# Designing a minibinder against a ClpA/ClpB-like protein

The target is a ClpA/ClpB-like protein from Dinghuibacter, possibly a single domain of it.

Target sequence: MPNPFSARAKEVLSFASEEAIRLDDHTLDTEHLLLGLIRQGNNYALTSFRHAHIDLDKLWKEAESASLLRGHSRRKPDLRLPLSRTATKVLERAEREARSLQSALIEPEHLVLALLRHKRNRAARILEQFSLGYEEFLRNLR

Starting binder sequence: RIPASIRRFFREILREQYHARLEEYKEIKKKVRRNGSKEDKREARRLKIIMKALRRWIDAFSEDEEEEEEEEEEEEE

The two are predicted to dock like this:
């Protein structure tokens, strides 16, 4: 496995999958990654969100809302792959973010950096509503 | 199309999650048999729904992997 995911990053993905299932969504997408981050609870991405004064309860509600809006399309959703193309690209790009920061493991903060580097995803749009972009998030990690 | 390495990685995560939830399900079912509250019964149902969905996702990735083994022209090496 090139660039292994850390235990915390794996937990984020596991929780994101369960949140997608809870919200009756048949595909894990980027808004579920935000739910997984919050649910995992002990990671530097959340530390950075707190430094940016992001209200985690509001962030949670925005991510849930994005998932529920997508769920309106109910045409044989169980035939879809369980991971969206956008979420797949985020996972691939997280390796680059980890290397850029000289990390041996892909951590939850690298997932967020990957989200923010490619702005055309729901999680990034939600984070922009909280005035959080790539450079500010990176600064707040430190 | 999801790259093969990501499919195998995510399937492994889902399998680990499934087994963790199965252990929780076994424990909550014991509570339901002995002295089950409405909350315990509701949790048991929730776990069963999660496990069924996780199994479906795991199976979807397994089928894709078998198909992907024959598509070597997609690899950039």
């Amino acid at each position: 496995m090139p660039n292994p995911f850390s235990a915390r990053a794996k937990e984020v993905l596991s929780f994101a999958s369960e949140e997608a299932i809870r919200l009756d969504d048949h595909t894990l997408d980027t808004e579920h990654l935000l739910l997984g981050l919050i649910r995992q609870g002990n990671n530097y991405a959340l530390t950075s969100f707190r430094h940016a004064h992001i209200d985690l309860d509001k962030l949670w509600k925005e991510a849930e809302s994005a998932s529920l809006l997508r769920g309106h399309s109910r045409r044989k959703p169980d035939l879809r792959l369980p991971l969206s193309r956008t979420a797949t690209k985020v996972l691939e790009r997280a390796e680059r973010e980890a290397r850029s920061l000289q990390s041996a493991l892909i951590e939850p903060e690298h997932l967020v950096l990957a989200l923010l580097r490619h702005k055309r995803n729901r999680a990034a749009r939600i984070l922009e509503q909280f005035s959080l972009g790539y450079e500010e998030f990176l600064r707040n990690l430190r | 199309r999801i790259p093969a390495s990501i499919r195998r990685f995510f399937r492994e995560i889902l399998r680990e999650q499934y087994h963790a939830r199965l252990e929780e399900y076994k424990e909550i079912k014991k509570k339901v048999r002995r002295n089950g509250s409405k909350e315990d019964k509701r949790e048991a149902r929730r776990l069963k729904i999660i496990m069924k969905a996780l199994r479906r996702w795991i199976d979807a990735f397994s089928e894709d992997e078998e198909e992907e083994e024959e598509e070597e022209e997609e690899e950039e090496e």

All structures and outcomes here are computed, and none has been measured in an experiment.

## Trial 1: tryptophan 57 to histidine, aspartate 64 to arginine

In the binder's second helix, Trp57 lies against the target's Ser17, Ala20, Ile21, His26, Leu28 and Pro82, while Asp64 grazes target Leu81. How do these replacements compare with the parent, meaning the best design so far?

The variant is predicted to bind more weakly and is set aside. It has no reliable pose. Losing the broad tryptophan ring may hurt, but the two replacements cannot be separated.

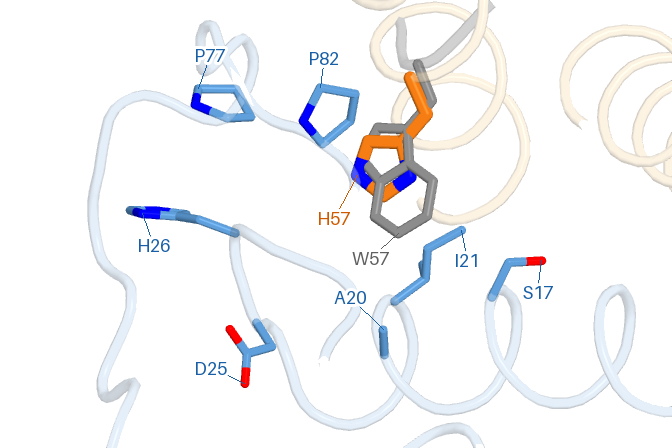
Tryptophan 57 to histidine near target Ile21, His26 and Pro82, with the old side chain gray, the new one orange and target residues blue. Each close-up shows one of several predicted models, with close polar atoms joined by dashes; some don't hold up in repeat predictions, and the text doesn't count them.

## Trial 2: tryptophan 57 to asparagine

What happens when binder Trp57, with the same contacts, is the only residue replaced?

Predicted affinity decreases sharply, and the parent stays. No dependable pose emerges, suggesting that in this parent a small polar side chain cannot substitute for the ring's packing.

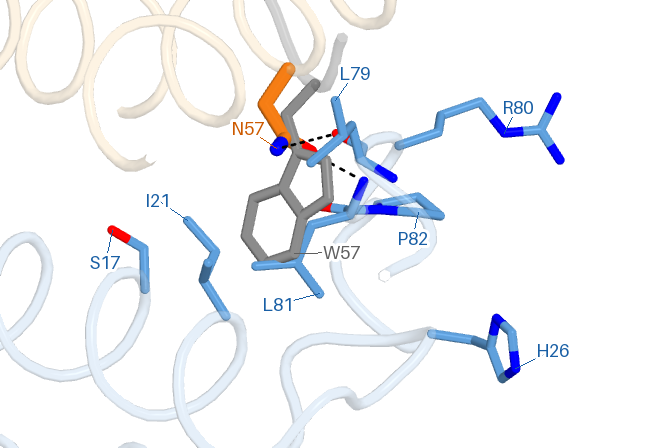
Tryptophan 57 to asparagine, with target Ser17, Ile21, His26 and Pro82.

## Trial 3: glutamine 17 to aspartate, tryptophan 57 to asparagine

Gln17, in the binder's first helix, packs against and hydrogen-bonds to target Ser14 and Glu18. What if it changes along with Trp57?

This pair is predicted to bind more tightly and becomes the parent. Asp17 keeps the packing without the hydrogen bonds, Asn57 only brushes target Ile21, and binder Ile6 gains target Thr88. Comparison with trial 2 shows that Asp17 makes the difference when Asn57 is present. The contacts do not explain why, especially as it brings a negative charge near Glu18.

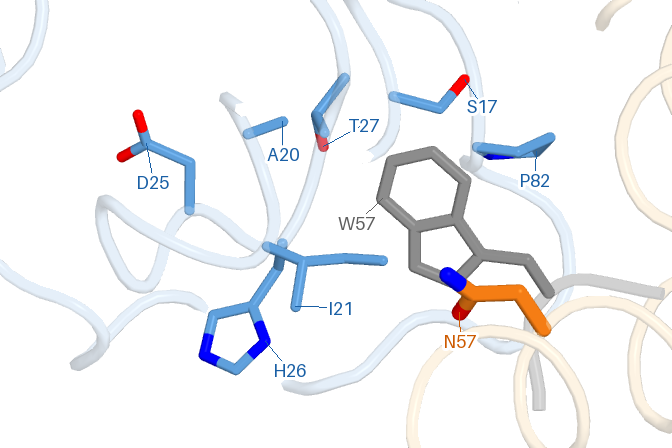
Tryptophan 57 to asparagine, with target Ala20, Ile21, His26 and Pro82.

## Trial 4: alanine 60 to valine

Ala60, in the binder's second helix, has no steady target contact. What does a larger, branched side chain do here?

Predicted affinity decreases, so alanine stays. Val60 reaches target Arg80 and the pose shifts: binder Asn57 packs against target Leu81 and hydrogen-bonds to its backbone, while binder Ile6 loses Thr88. The rearrangement may cost more than the new contacts supply.

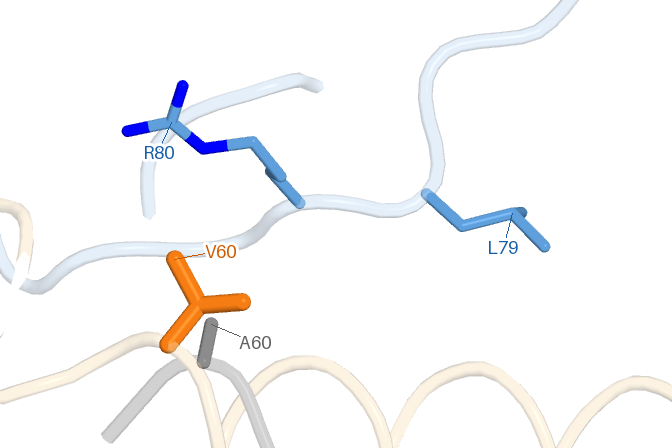
Alanine 60 to valine, beside target Leu79 and Arg80.

## Trial 5: proline 3 to tyrosine, isoleucine 13 to glutamine, phenylalanine 61 to valine

Binder Pro3 skims target Thr88 and Glu92, binder Ile13 packs against Lys10, Leu13 and Ser14, and binder Phe61 rests on Pro82. How does replacing all three turn out?

The design is predicted to bind far more weakly and is dropped. Its pose is uncertain. A polar glutamine facing target Leu13 and the missing ring at position 61 are plausible causes, though no replacement is isolated.

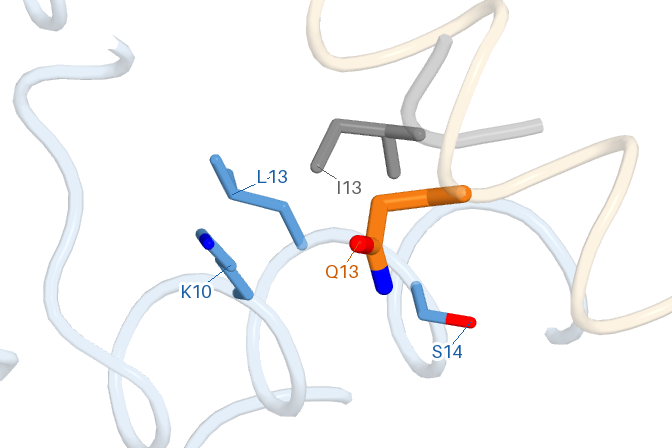
Isoleucine 13 to glutamine, facing target Lys10, Leu13 and Ser14.

## Trial 6: arginine 1 to methionine, phenylalanine 10 to tyrosine, isoleucine 13 to valine

Binder Arg1 makes no lasting contact. In the first helix, Phe10 covers target Leu28, Pro82 and Leu83, and Ile13 meets target Lys10, Leu13 and Ser14. What follows from these replacements?

Predicted affinity increases greatly, and all three are carried forward. Met1 remains free, Tyr10 keeps the same partners, and Val13 retains Leu13 and Ser14 but not Lys10. A smaller nonpolar residue may seat the helix better, but the contacts neither explain the gain nor assign it to one replacement.

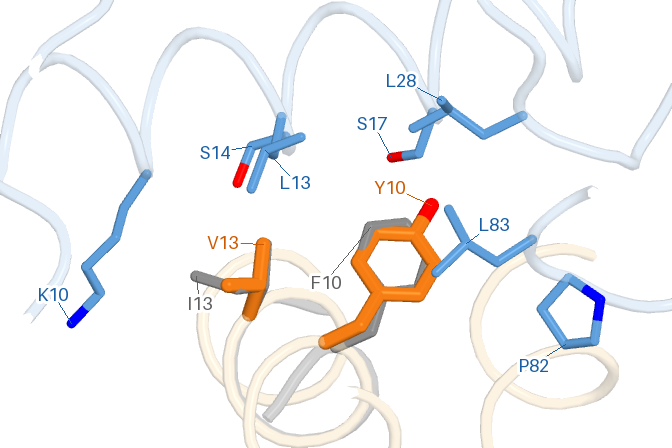
Phenylalanine 10 to tyrosine and isoleucine 13 to valine, with target Leu13, Ser14, Leu28, Pro82 and Leu83.

## Trial 7: glutamate 16 to leucine, arginine 56 to glutamine, asparagine 57 to leucine

Binder Glu16 and Arg56 lightly touch target Lys10 and Arg80, respectively, and binder Asn57 now lies against Pro82. How does a less polar set fare?

It is predicted to bind much more weakly, leaving the parent in place. Leu16 and Gln56 hold no steady contact, Leu57 still meets Pro82, and binder Val13 gains Lys10. These modest differences do not account for the drop, although lost polar interactions may contribute.

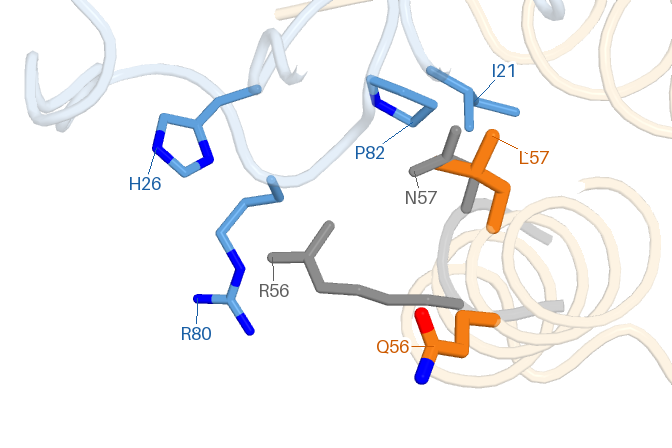
Asparagine 57 to leucine and arginine 56 to glutamine, near target His26, Arg80 and Pro82.

## Trial 8: isoleucine 2 to phenylalanine, leucine 14 to isoleucine, arginine 21 to glutamine

Ile2, in the binder's opening loop, packs against target Leu83, and binder Leu14 grazes Ser17. Binder Arg21 forms a salt bridge with target Glu18 but sits near the like-charged Arg39. What is the net effect of replacing them?

Predicted affinity decreases, and none is kept. Phe2 only brushes Glu92, Ile14 still grazes Ser17, and Gln21 hydrogen-bonds to Glu18. The pose shifts, taking binder Asn57 and Phe61 off Pro82. New contacts with target Phe5, Arg80 and Leu81 apparently fail to offset the lost packing and salt bridge.

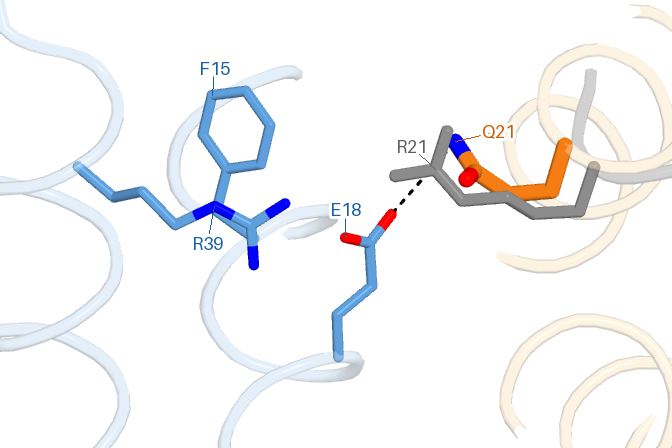
Arginine 21 to glutamine, with target Phe15, Glu18 and Arg39.

## Trial 9: aspartate 17 to glutamate

Binder Asp17 sits against target Ser14 and Glu18. What does the same charge do on a longer side chain?

The variant is predicted to bind far more weakly, so aspartate remains. No trustworthy pose is found. The extra methylene may push the charge too close to Glu18, or fit poorly against the target helix.

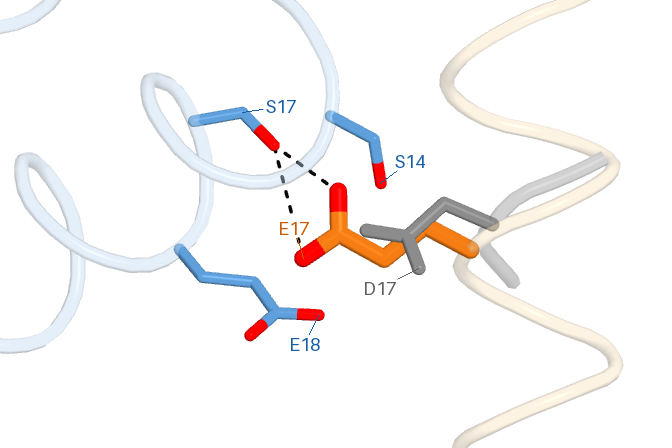
Aspartate 17 to glutamate, facing target Ser14, Ser17 and Glu18.

## Trial 10: aspartate 64 to asparagine

In this parent, binder Asp64 has no consistent target contact. Does removing its charge matter?

Predicted affinity is about the same, and the parent is retained. Asn64 just reaches target Leu81, probably too lightly to count.

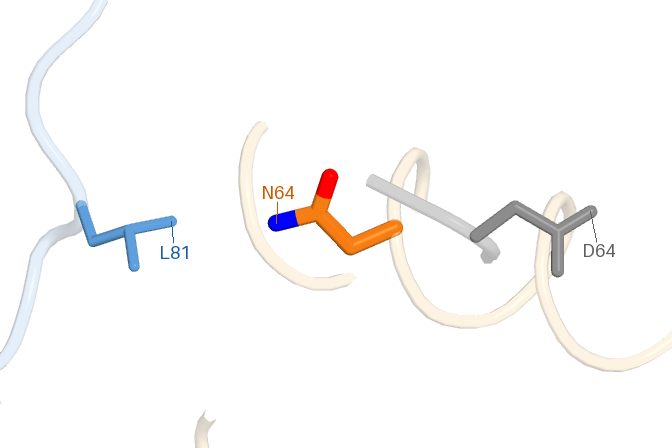
Aspartate 64 to asparagine, near target Leu81.

## Trial 11: alanine 53 to glycine

Ala53, in the binder's second helix, packs against target Ile21. What happens without its methyl group?

The design is predicted to bind more tightly and becomes the parent. Gly53 lightly touches target Ile21 and His26, and binder Ile50 now packs against Ile21. Glycine usually destabilizes a helix, but here it may let the helix settle closer to the target.

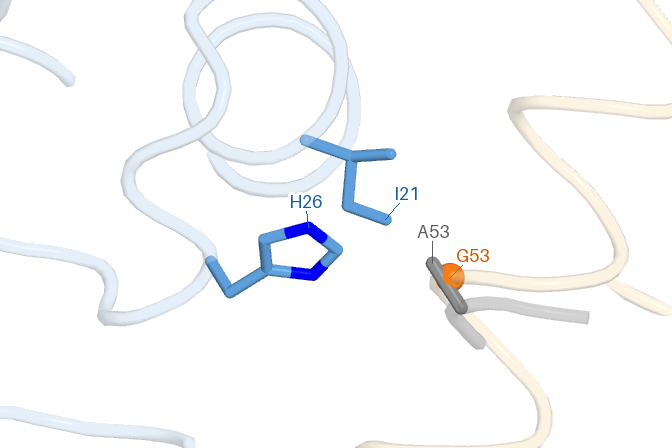
Alanine 53 to glycine, beside target Ile21 and His26.

## Trial 12: histidine 19 to glutamate, alanine 60 to isoleucine, serine 62 to aspartate

Binder His19 and Ser62 make no steady target contact, while Ala60 now rests on target Pro82. How do two acids and a bulkier hydrophobic residue perform?

Predicted affinity hardly moves, and they are not adopted. Ile60 keeps Pro82, binder Tyr10 gains target Ser17, and neither acid engages the target. Since isoleucine is tolerated here, valine's result in trial 4 probably reflects that earlier parent and pose more than bulk alone.

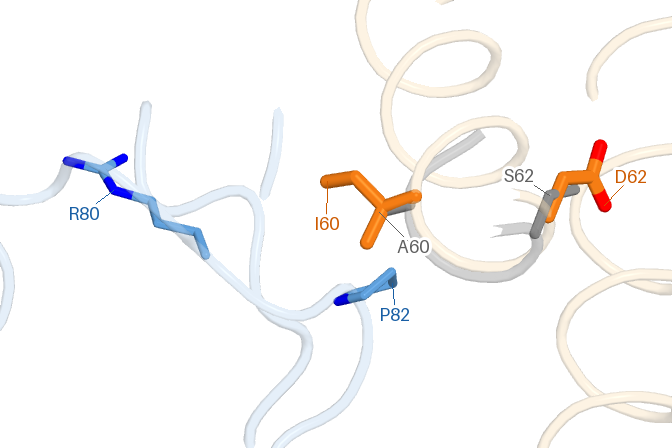
Alanine 60 to isoleucine and serine 62 to aspartate, with target Arg80 and Pro82.

## Trial 13: tyrosine 18 to phenylalanine, glutamate 66 to alanine

Neither binder Tyr18 nor Glu66 holds a target contact. What comes of removing a hydroxyl and a charge?

The variant is predicted to bind about as tightly as the parent, which stays. Both new residues also remain off the interface, the likely reason for the indifference.

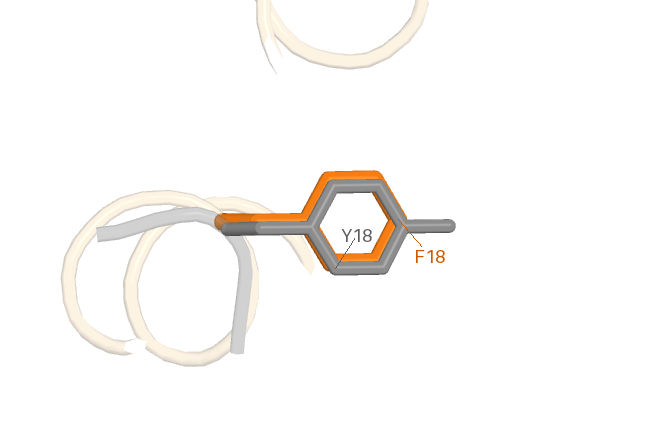
Tyrosine 18 to phenylalanine, with no target residue close enough to draw.

## Trial 14: alanine 60 to isoleucine, aspartate 64 to asparagine

Binder Ala60 touches target Pro82, and Asp64 now skims Leu81. How do these replacements behave together?

Predicted affinity is essentially unchanged, so the parent stands. Ile60 packs against Pro82 and Asn64 against Leu81. The pose shifts: binder Phe9 trades target Lys10 and Leu13 for Asn3 and Pro4, and binder Ile2 leaves Leu83. Gains and losses seem to cancel.

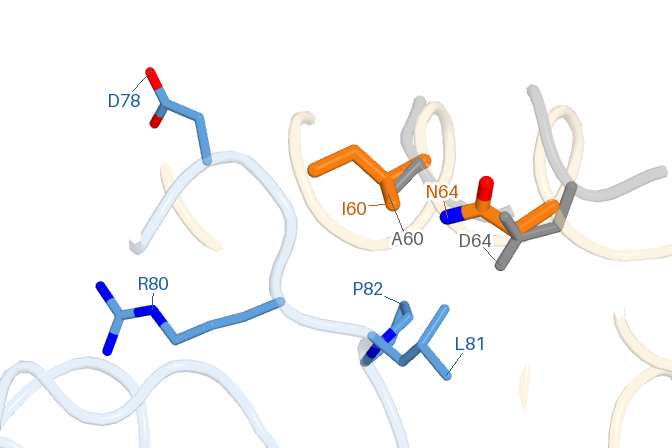
Alanine 60 to isoleucine and aspartate 64 to asparagine, near target Arg80, Leu81 and Pro82.

## Trial 15: serine 37 to threonine, alanine 60 to isoleucine

Ser37 lies in a binder loop without steady target contact, and Ala60 meets target Pro82. What does enlarging both do?

There is little change in predicted affinity, and neither is kept. Thr37 stays clear of the target, while Ile60 finds only Pro82, which alanine apparently serves just as well.

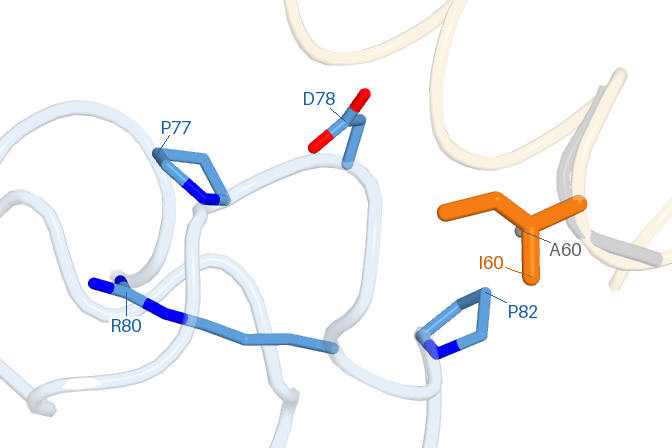
Alanine 60 to isoleucine, with target Pro77, Asp78, Arg80 and Pro82.

## Trial 16: isoleucine 6 to threonine, valine 13 to leucine, phenylalanine 61 to tyrosine

Binder Ile6 packs against target Thr88, Leu91 and Glu92, binder Val13 against Leu13 and Ser14, and binder Phe61 against Pro82. How does the design respond to these replacements?

It is predicted to bind much more weakly and is discarded. Thr6 keeps only Thr88, Leu13 on the binder swaps target Ser14 for Lys10, and Tyr61 stays on Pro82. As the pose shifts, binder Phe9 loses Lys10, Ala60 loses Pro82, and Asn57 loses a hydrogen bond to the backbone of target His26. Reduced hydrophobic packing at position 6 and a poorer fit at 13 are possible causes, neither tested alone.

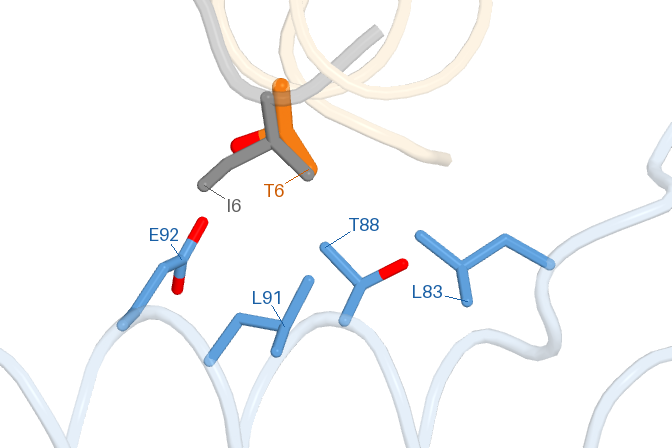
Isoleucine 6 to threonine, with target Leu83, Thr88, Leu91 and Glu92.

## What this target wants from a binder

The best design comes from trial 11 and carries Met1, Tyr10, Val13, Asp17, Gly53 and Asn57. It is predicted to bind far more tightly than the starting design, with a confidently modelled interface.

Its sequence: MIPASIRRFYREVLREDYHARLEEYKEIKKKVRRNGSKEDKREARRLKIIMKGLRRNIDAFSEDEEEEEEEEEEEEE

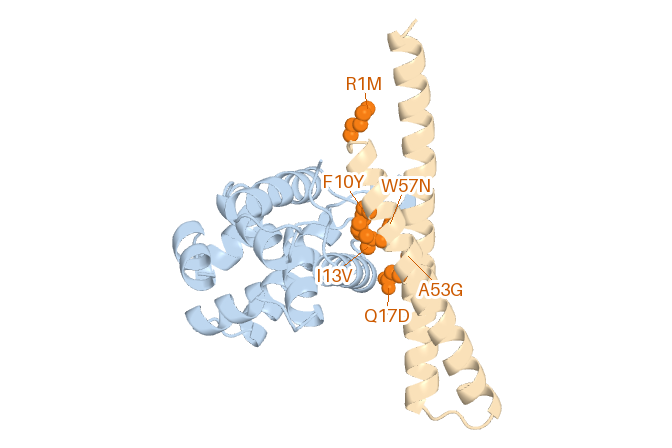
The whole final complex, with the target pale blue, the binder pale orange and side chains that differ from the start as orange spheres.

The predictions favor a nonpolar face on the binder's opening loop and first helix: Ile2 against target Leu83, Ile6 against Thr88 and Leu91, Phe9 against Phe5, Lys10 and Leu13, and a ring at position 10 over Leu28, Pro82 and Leu83. Compact valine appears to suit position 13, although it arrives with other replacements. Near target Glu18, they favor a short aspartate at 17 and the salt bridge from Arg21.

On the second helix, they favor glycine at 53, with Ile50 and Leu54 against target Ile21. Binder Arg56 and Asn57 hydrogen-bond to target His26, and Asn57, Ala60 and Phe61 gather around Pro82.

The clearest things to avoid are glutamate at 17 and removing Trp57 while Gln17 remains. Polar residues at 6 or 13, leucine at 13 or 57, and loss of Arg21 look risky, but appear only in combined replacements. Extra bulk at 60 and the changes tried away from the interface bring no predicted gain.